# Nanobody side chains on the strand and helices of YgiN

One valine stands out at this site on the quinol monooxygenase YgiN. It lies on a strand, where it offers a nanobody both a backbone for hydrogen bonding and a nonpolar side chain for packing, and two of the binder's three loops converge on it.

Target sequence: MSVVVVATISPKAEHAEEVRQAVLETVPRVHEEPGCERYSLHEGSDGALVMVEKWESPEALAAHGKADPLSELSGRLEGKLTGPPSVTVLDALPAGDPAKGAL

Starting nanobody: QVQLVESGGGVVQPGRSLRLSCAASGFTSDYLDSGWYRQAPGKQRELVAYIEFIIGDTRYADSVKGRFTISRDNSKNTMYLQMNSLKPEDTAVYYCARSEEYFFFETYWGQGTQVTVSS

Co-folded model of the target and the binder:
């Protein structure tokens, strides 16, 4: 069963550009991970970075959590965030047009 | 602020049961492993039971296997430890813990609840 994740990274103002670039550089590496179906970065008007993710299975998500791309990113961001990332794990409820009502 | 609050401790006779509860609040992440630890007087804190968040694998200390069961109710943001067939050597302060295994690898602890097993 696929798993959807919404993760929010909130950079300290003095580190905003550095954090954004580190996350951007990590994205293509995550795309190569087994079971990654989506890993899509967004930025809010307040400077928060929001990753919308889809993983083939809970096992793929668990493996992602321990994989080098994320581990290396967390090391690069230590001390540069206003707090720990917010991570919400979701089950999809597809509806309507698949192109519009599913990730 | 994140908080973990244990309850359900007490004094019981050997062979009896207790159920510990751990209510969590203030966490912004779902991706947290959960565990129960205990510390007897003069000893180091030790793992008792553990649930991995995503897959739900459980792990128990050998001394409690078959007697203790960890469980969780995500709708109430609460974790439980069912302790059956209690022995005097189970006497300890029991702590619940949540471990972030996603990004910064941080462990959060409750204040502890005393369990005493004696005649």
């Amino acid at each position: 069963m696929s798993v959807v994740v919404v993760a929010t990274i909130s950079p300290k103002a003095e580190h905003a550009e550095e954090v954004r670039q580190a996350v951007l550089e990590t994205v293509p590496r995550v795309h190569e991970e087994p079971g990654c179906e989506r890993y899509s970065l967004h930025e809010g008007s307040d400077g928060a970075l929001v990753m919308v993710e889809k993983w083939e299975s809970p096992e793929a998500l668990a493996a992602h959590g321990k994989a080098d791309p994320l581990s290396e990113l967390s090391g690069r961001l230590e001390g540069k965030l206003t707090g720990p990332p917010s991570v919400t794990v979701l089950d999809a409820l597809p509806a309507g047009d698949p192109a519009k009502g599913a990730l | 602020q994140v908080q973990l609050v244990e309850s359900g401790g007490g004094v019981v006779q050997p062979g009896r049961s207790l159920r510990l509860s751990c209510a969590a609040s203030g966490f912004t992440s779902d991706y947290l492993d959960s565990g129960w630890y205990r510390q007897a007087p003069g000893k180091q804190r030790e793992l008792v039971a553990y649930i991995e968040f995503i897959i739900g694998d459980t792990r128990y200390a050998d001394s409690v296997k078959g007697r203790f069961t960890i469980s969780r109710d995500n709708s109430k943001n609460t974790m439980y430890l069912q302790m059956n067939s209690l022995k005097p050597e189970d006497t300890a302060v029991y702590y619940c813990a949540r471990s972030e295994e996603y990004f910064f690898f941080e462990t959060y602890w409750g204040q502890g609840t005393q369990v005493t097993v004696s005649s």

Counting from 1 along these sequences, rather than by Kabat or IMGT, that valine is target Val87. The binder's CDR1 loop runs beside it, along target Ser86 to Val89. CDR2 rests on the target helix bearing Pro58, Glu59, Leu61 and Ala62. CDR3 places Tyr102 against the valine and lays Phe103 and Phe104 on a largely hydrophobic patch between target Pro85 and the helix bearing Leu70, Leu73 and Leu77.

All structures here are predictions, and designs are ranked by a computational score, not by experiment. Each variant is made from the best design so far and compared with it. In close-ups, the old side chain is gray, the new one orange and target residues blue.

## Trial 1: Asp30 to asparagine

Replacing Asp30 in CDR1 with asparagine ranked better and became the running best. Both residues pair backbone to backbone with target Val87, pack on Thr88 and hydrogen-bond to the backbone of Val89. Asparagine also packs on target Val89, as binder Tyr31 now does. A neutral amide may settle against this partly nonpolar strand more easily than a carboxylate, which is costly to remove from water.

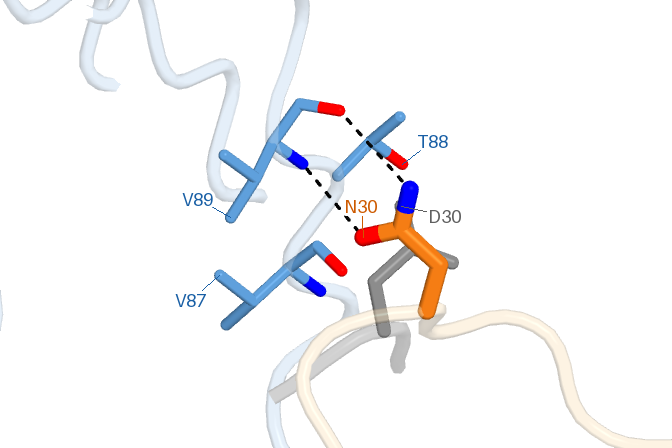
Binder Asp30 to asparagine, with target Val87, Thr88 and Val89. In every panel, a dashed line is a polar contact in that particular model; a bond that most other predictions lack is treated as absent in the text.

## Trial 2: Asn30 to methionine, Phe104 to leucine

Methionine at binder position 30 with leucine at 104 ranked far worse, giving no confident pose. Methionine lacks the amide that bonded to the backbone of target Val89. Leucine offers less surface than the phenyl ring that spanned target Ser74, Leu77, Glu78, Leu81 and Pro85. Either loss could be responsible.

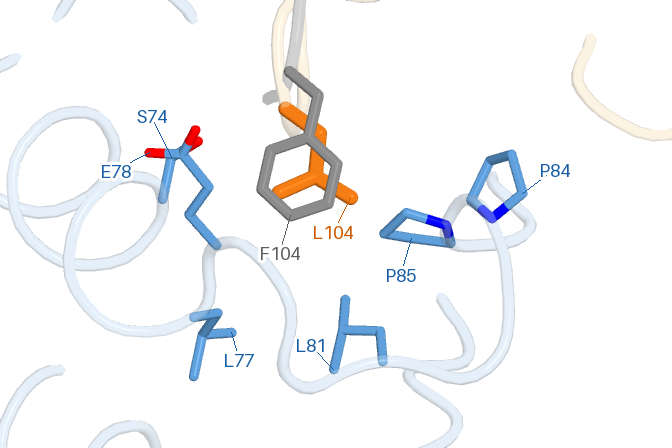
Binder Phe104 to leucine, with target Ser74, Leu77, Glu78, Leu81, Pro84 and Pro85.

## Trial 3: Thr28 to glutamine, Tyr31 to leucine, Tyr102 to methionine

Putting glutamine at binder position 28, leucine at 31 and methionine at 102 ranked worse. Position 28 kept its bond to target Ser86, understandably, since it uses its own backbone. Leu31 no longer reached target Leu61, and Met102 lost target Val87. The two aromatic rings seem to bridge strand and helices in a way these replacements cannot, although their separate effects are unknown.

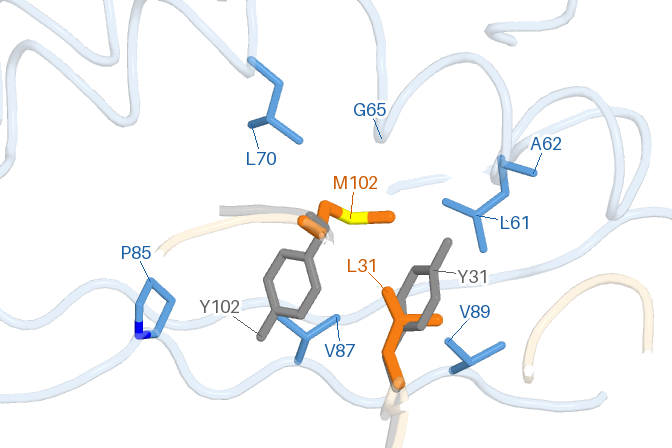
Binder Tyr102 to methionine and Tyr31 to leucine, with nearby target residues.

## Trial 4: Ser29 to valine, Tyr31 to phenylalanine, Phe103 to glutamine

The binder with valine at 29, phenylalanine at 31 and glutamine at 103 ranked far worse and could not be placed confidently. Valine removes the hydroxyl that bonded to the backbones of target Pro85 and Val87. Glutamine brings a polar amide to where a ring had packed on target Leu70, Leu73 and Leu77. Both look more disruptive than losing the hydroxyl of binder Tyr31, but none was tested alone.

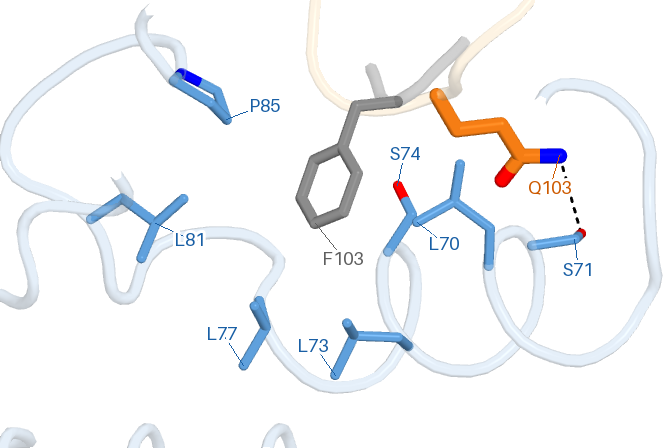
Binder Phe103 to glutamine, with target Leu70, Ser71, Leu73, Ser74, Leu77, Leu81 and Pro85.

## Trial 5: Ser29 and Tyr108 to methionine

Changing binder Ser29 and Tyr108 to methionine ranked far worse, again without a confident pose. Tyr108 in CDR3 had only grazed target Pro84, whereas the serine was hydrogen-bonded to the target backbone. A long nonpolar chain at 29 is the likelier problem, though the tyrosine might also support its own loop.

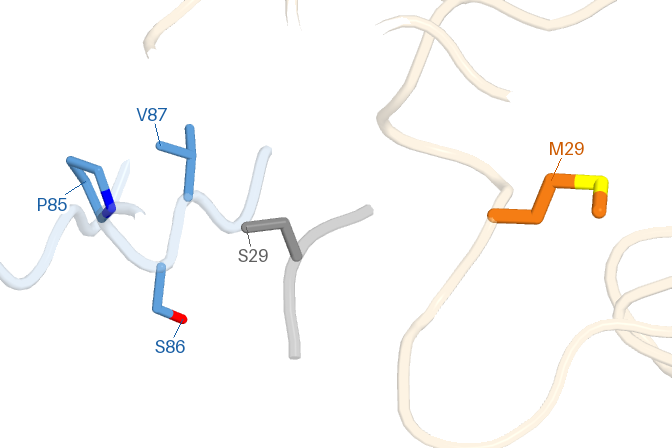
Binder Ser29 to methionine, laid onto the earlier design's pose, with target Pro85, Ser86 and Val87.

## Trial 6: Tyr102 to phenylalanine

Exchanging Tyr102 in CDR3 for phenylalanine ranked worse. The ring still packed on target Gly65, Leu70 and Val87 and even added Leu61 and His64, so lost contacts do not explain the drop. Because the edit removes only a hydroxyl, it suggests that a polar tip suits this position.

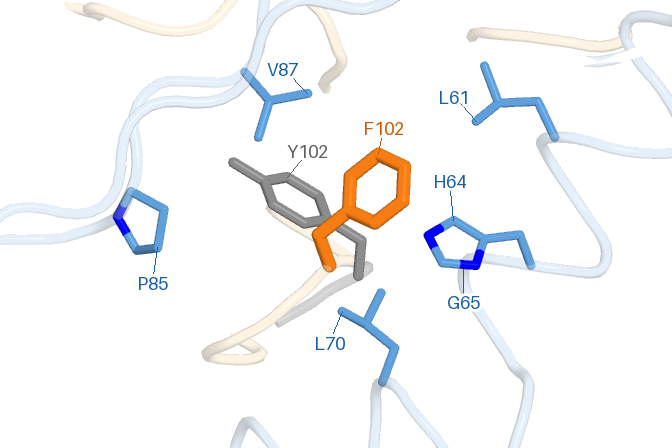
Binder Tyr102 to phenylalanine, with target Leu61, His64, Gly65, Leu70, Pro85 and Val87.

## Trial 7: Ile54 to glutamate, Glu101 and Tyr102 to leucine

Glutamate at binder position 54 with leucines at 101 and 102 ranked far worse, and no reliable pose emerged. Ile54 had packed on target Pro58, Leu61 and Ala62, a nonpolar surface poorly suited to a charge. Losing the ring at 102 may have added to the cost, while Glu101 had barely touched target Gly65.

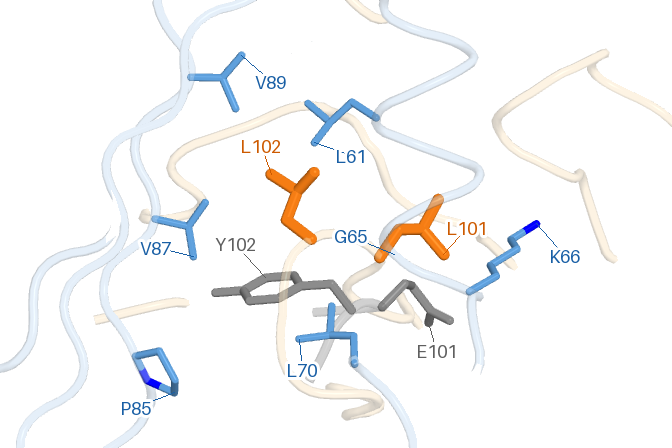
Binder Tyr102 and Glu101 to leucine, with nearby target residues.

## Trial 8: Glu106 to glutamine

Converting Glu106 in CDR3 to glutamine ranked about the same, leaving the running best in place. Either side chain just brushes target Pro84, so the charge seems to matter little at this rim position. Binder Tyr102 picked up packing on target Leu61 without evident benefit.

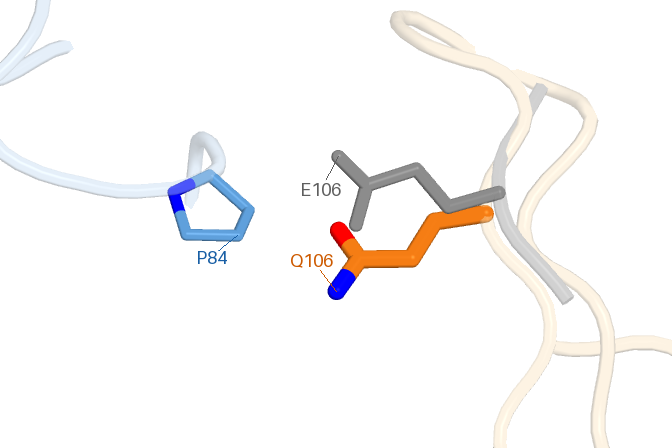
Binder Glu106 to glutamine, with target Pro84.

## Trial 9: Ser29 to phenylalanine, Tyr31 to methionine, Phe104 to tyrosine

Phenylalanine at binder position 29, methionine at 31 and tyrosine at 104 together ranked far worse, with no confident pose. A bulky ring replaces the serine that bonded to the target backbone, and position 31 loses the ring that reached target Leu61. Position 104 gains a hydroxyl where it had faced target Leu77 and Leu81. Any of these could contribute.

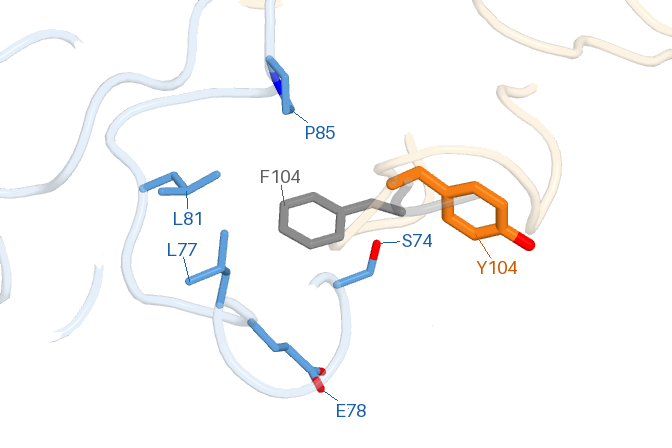
Binder Phe104 to tyrosine, with target Ser74, Leu77, Glu78, Leu81 and Pro85.

## Trial 10: Ile55 to lysine

Substituting lysine for Ile55 in CDR2 ranked about the same and was not kept. Isoleucine had rested on target Pro58, Glu59 and Ala62. Lysine made no steady contact, even with the oppositely charged glutamate. That packing appears dispensable, perhaps because a side chain here can turn toward solvent.

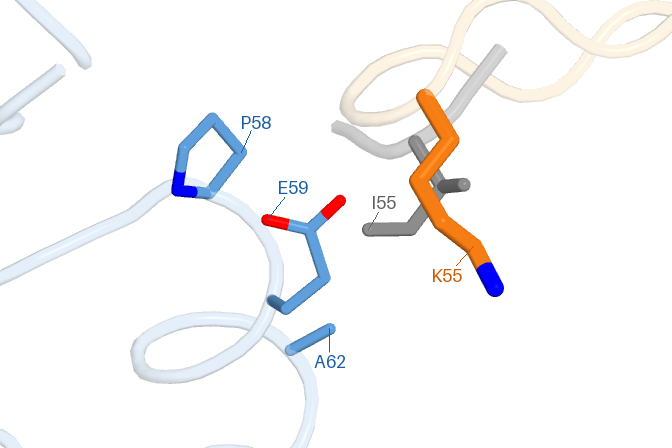
Binder Ile55 to lysine, with target Pro58, Glu59 and Ala62.

## Trial 11: Ser29 to asparagine, Ile55 to leucine, Tyr102 to phenylalanine

Asparagine at binder position 29, leucine at 55 and phenylalanine at 102 ranked worse. Asn29 still packed on target Val87 but, although polar, did not reproduce serine's hydrogen bonds. Leu55 matched the contacts of isoleucine. Phe102 traded target Val87 for Leu61, which binder Tyr31 stopped touching. Phenylalanine at 102 had already ranked worse alone, so the missing bonds need not account for the decline.

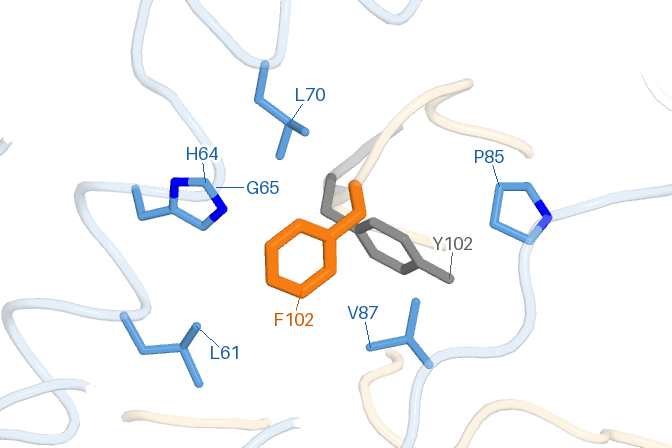
Binder Tyr102 to phenylalanine, with target Leu61, His64, Gly65, Leu70, Pro85 and Val87.

## Trial 12: Ser29 to tryptophan, Ile55 to asparagine, Phe104 to leucine

The binder carrying tryptophan at 29, asparagine at 55 and leucine at 104 ranked far worse and had no dependable pose. Tryptophan probably crowds the strand at target Val87, and leucine may cover too little of the patch around target Leu77 and Leu81. Position 55 had tolerated lysine, which makes its asparagine a less likely cause.

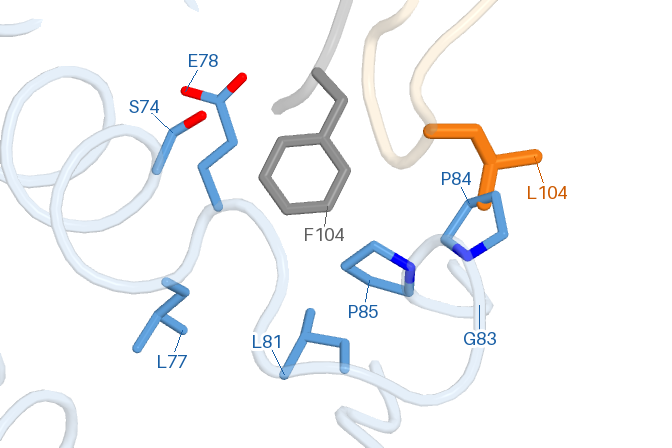
Binder Phe104 to leucine, laid onto the earlier design's pose, with nearby target residues.

## Trial 13: Tyr102 to valine

Shortening binder Tyr102 to valine ranked worse. Valine held on to target Gly65 and Leu70 but lost Val87, just as methionine had. This single edit supports the idea that position 102 needs enough reach to touch both the helix and the strand.

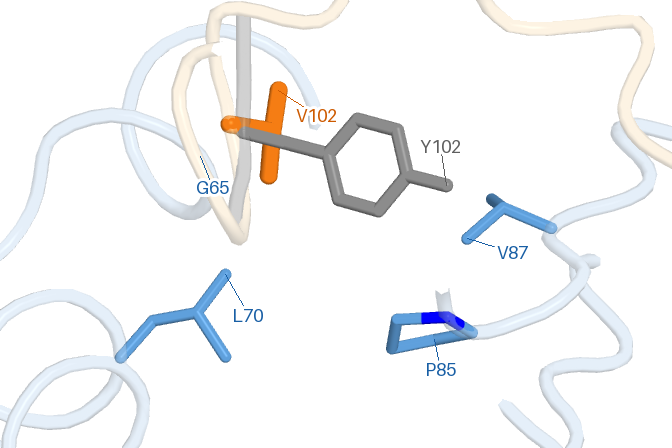
Binder Tyr102 to valine, with target Gly65, Leu70, Pro85 and Val87.

## Trial 14: Asn30 to aspartate, Glu101 to proline

Returning binder position 30 to aspartate while placing proline at 101 ranked far worse. Aspartate kept the strand hydrogen bonds but lost packing on target Thr88 and Val89, although binder Ile54 now reached the latter. Proline gave up a slight touch on target Gly65. Aspartate was already the less favored residue, and proline's restricted backbone may additionally strain CDR3.

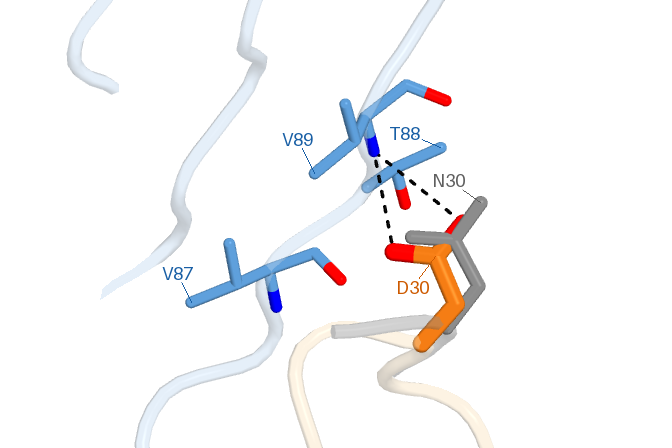
Binder Asn30 to aspartate, with target Val87, Thr88 and Val89.

## Trial 15: Ile55 to leucine, Phe105 to arginine

Leucine at binder position 55 with arginine at 105 ranked better and became the running best. Leucine packed on target Pro58, Glu59 and Ala62, as isoleucine had, and neither residue at 105 in CDR3 touched the target steadily. The contacts leave the improvement unexplained. Arginine may suit a position off the interface better than a hydrophobic ring, but neither edit was isolated.

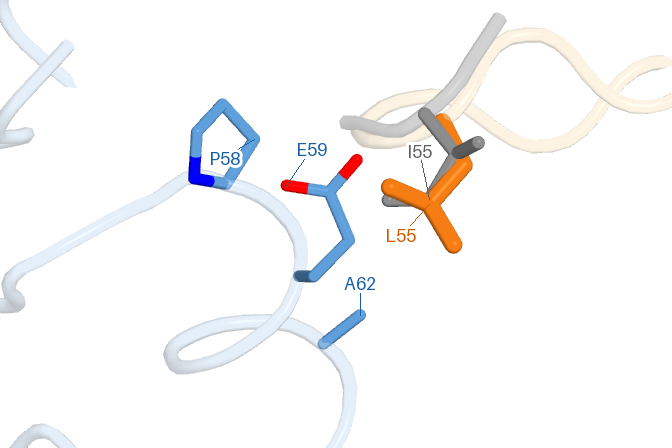
Binder Ile55 to leucine, with target Pro58, Glu59 and Ala62.

## Trial 16: Ile54 to leucine, Leu55 to isoleucine, Glu100 to proline

Leucine at binder position 54, isoleucine at 55 and proline at 100 ranked worse. Leu54 preserved the packing on target Pro58, Leu61 and Ala62, but Ile55 only skimmed target Glu59 and Ala62. Binder Asn30 stopped packing on target Val89, and binder Phe103 lost its backbone bond to target Ser74. Position 100 made no steady contact before or after, so proline may have acted by reshaping CDR3. A new backbone pairing of binder Tyr31 with target Val87 apparently did not compensate.

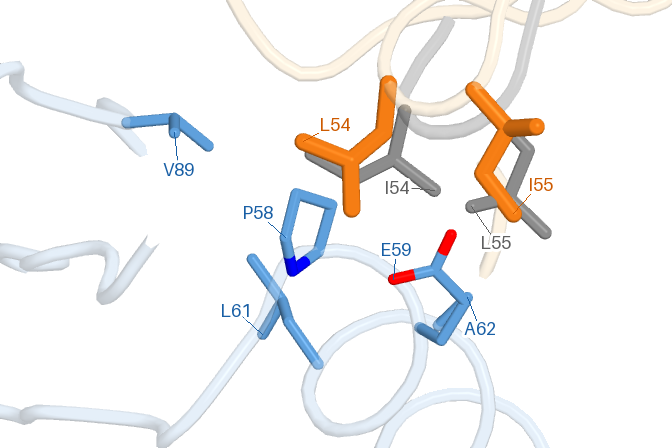
Binder Ile54 to leucine and Leu55 to isoleucine, with target Pro58, Glu59, Leu61, Ala62 and Val89.

## Trial 17: Phe103 to leucine

Replacing Phe103 in CDR3 with leucine ranked about the same and was not kept. Leucine lost target Leu77 but retained Leu70, Leu73, Ser74 and Pro85, along with the backbone bond to Ser74. Elsewhere, binder Tyr102 left target Gly65 and hydrogen-bonded to target Glu53, binder Ile54 exchanged target Ala62 for Val89, and binder Glu100 met target Pro84. These gains and losses may roughly cancel.

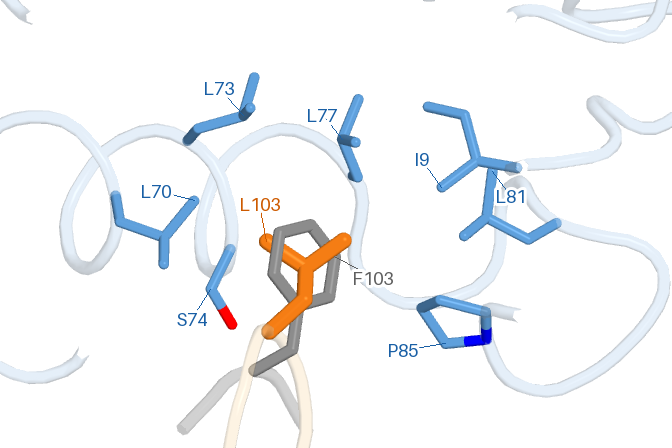
Binder Phe103 to leucine, with target Ile9, Leu70, Leu73, Ser74, Leu77, Leu81 and Pro85.

## Trial 18: Glu52 to aspartate, Ser99 to isoleucine, Phe103 to leucine

Aspartate at binder position 52, isoleucine at 99 and leucine at 103 ranked better and became the running best. Leu103 made the same contacts as in the previous trial, and binder Tyr102 again swapped target Gly65 for a bond to target Glu53. Since leucine alone was neutral, the improvement presumably involves position 52 in CDR2, position 99 in CDR3, or both. Neither steadily touches the target, so an effect on loop shape is possible but not shown.

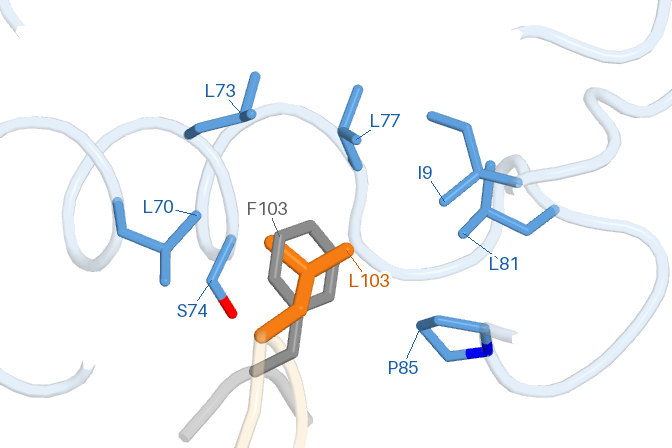
Binder Phe103 to leucine, with target Ile9, Leu70, Leu73, Ser74, Leu77, Leu81 and Pro85.

## Trial 19: Tyr31 to glycine

Reducing Tyr31 in CDR1 to glycine ranked worse. The ring had covered target Leu61, Val87 and Val89, whereas glycine barely touched Val87. Its neighbors were affected too: Thr28 lost its bond to target Ser86, Ser29 its bond to target Pro85, and Asn30 its packing on target Val89. The tyrosine seems to help hold the whole loop against the strand.

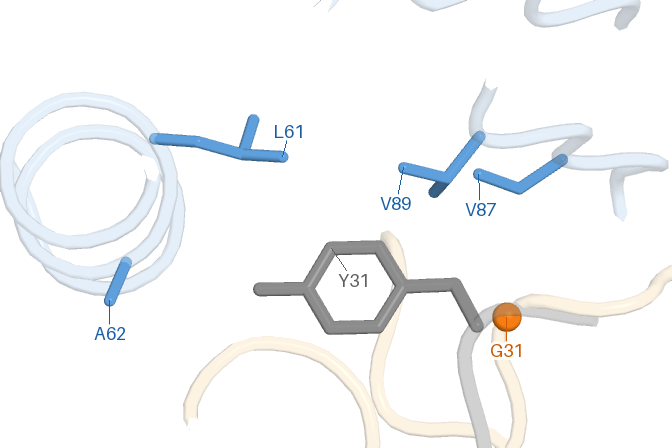
Binder Tyr31 to glycine, with target Leu61, Ala62, Val87 and Val89.

## The resulting design

The overall best is the design from trial 18, which ranked far better than the start and has a moderately confident predicted interface. Its new residues are Asn30, Asp52, Leu55, Ile99, Leu103 and Arg105.

Final nanobody: QVQLVESGGGVVQPGRSLRLSCAASGFTSNYLDSGWYRQAPGKQRELVAYIDFILGDTRYADSVKGRFTISRDNSKNTMYLQMNSLKPEDTAVYYCARIEEYLFRETYWGQGTQVTVSS

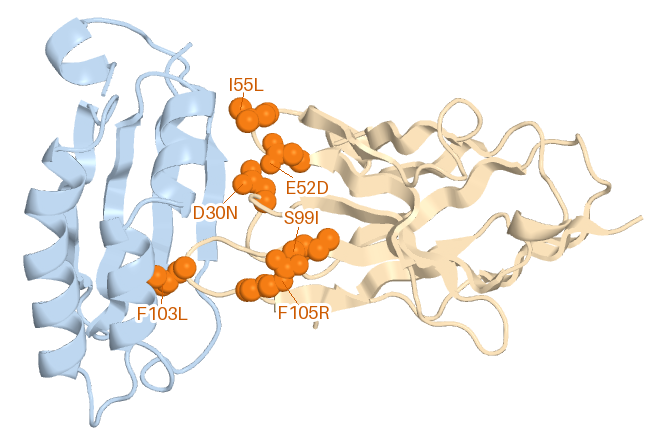
The whole final complex, with the target pale blue, the binder pale orange and side chains that differ from the start as orange spheres.

## What this target wants from a binder

Along the strand around target Val87, the predictions favor a CDR1 with a small hydrogen-bonding serine at 29, asparagine over aspartate at 30, and tyrosine at 31 reaching across to target Leu61.

In CDR3 they favor tyrosine at 102, which in the final design packs on target His64, Leu70 and Val87 and hydrogen-bonds to target Glu53 and His64. The target's leucine-rich patch accepts leucine or phenylalanine at binder position 103, alongside phenylalanine at 104. In CDR2, a branched nonpolar residue at 54 fits the target helix, while 55 is more forgiving.

The predictions discourage shrinking binder Tyr31 or Tyr102, or removing the latter's hydroxyl. Designs also ranked lower whenever they enlarged Ser29, replaced Phe104, or carried glutamate at 54, glutamine at 103 or proline at 100 or 101, though these edits always came with others. Two of the three improvements included residues with no steady target contact, so such positions are worth varying while the strand hydrogen bonds and hydrophobic packing are preserved.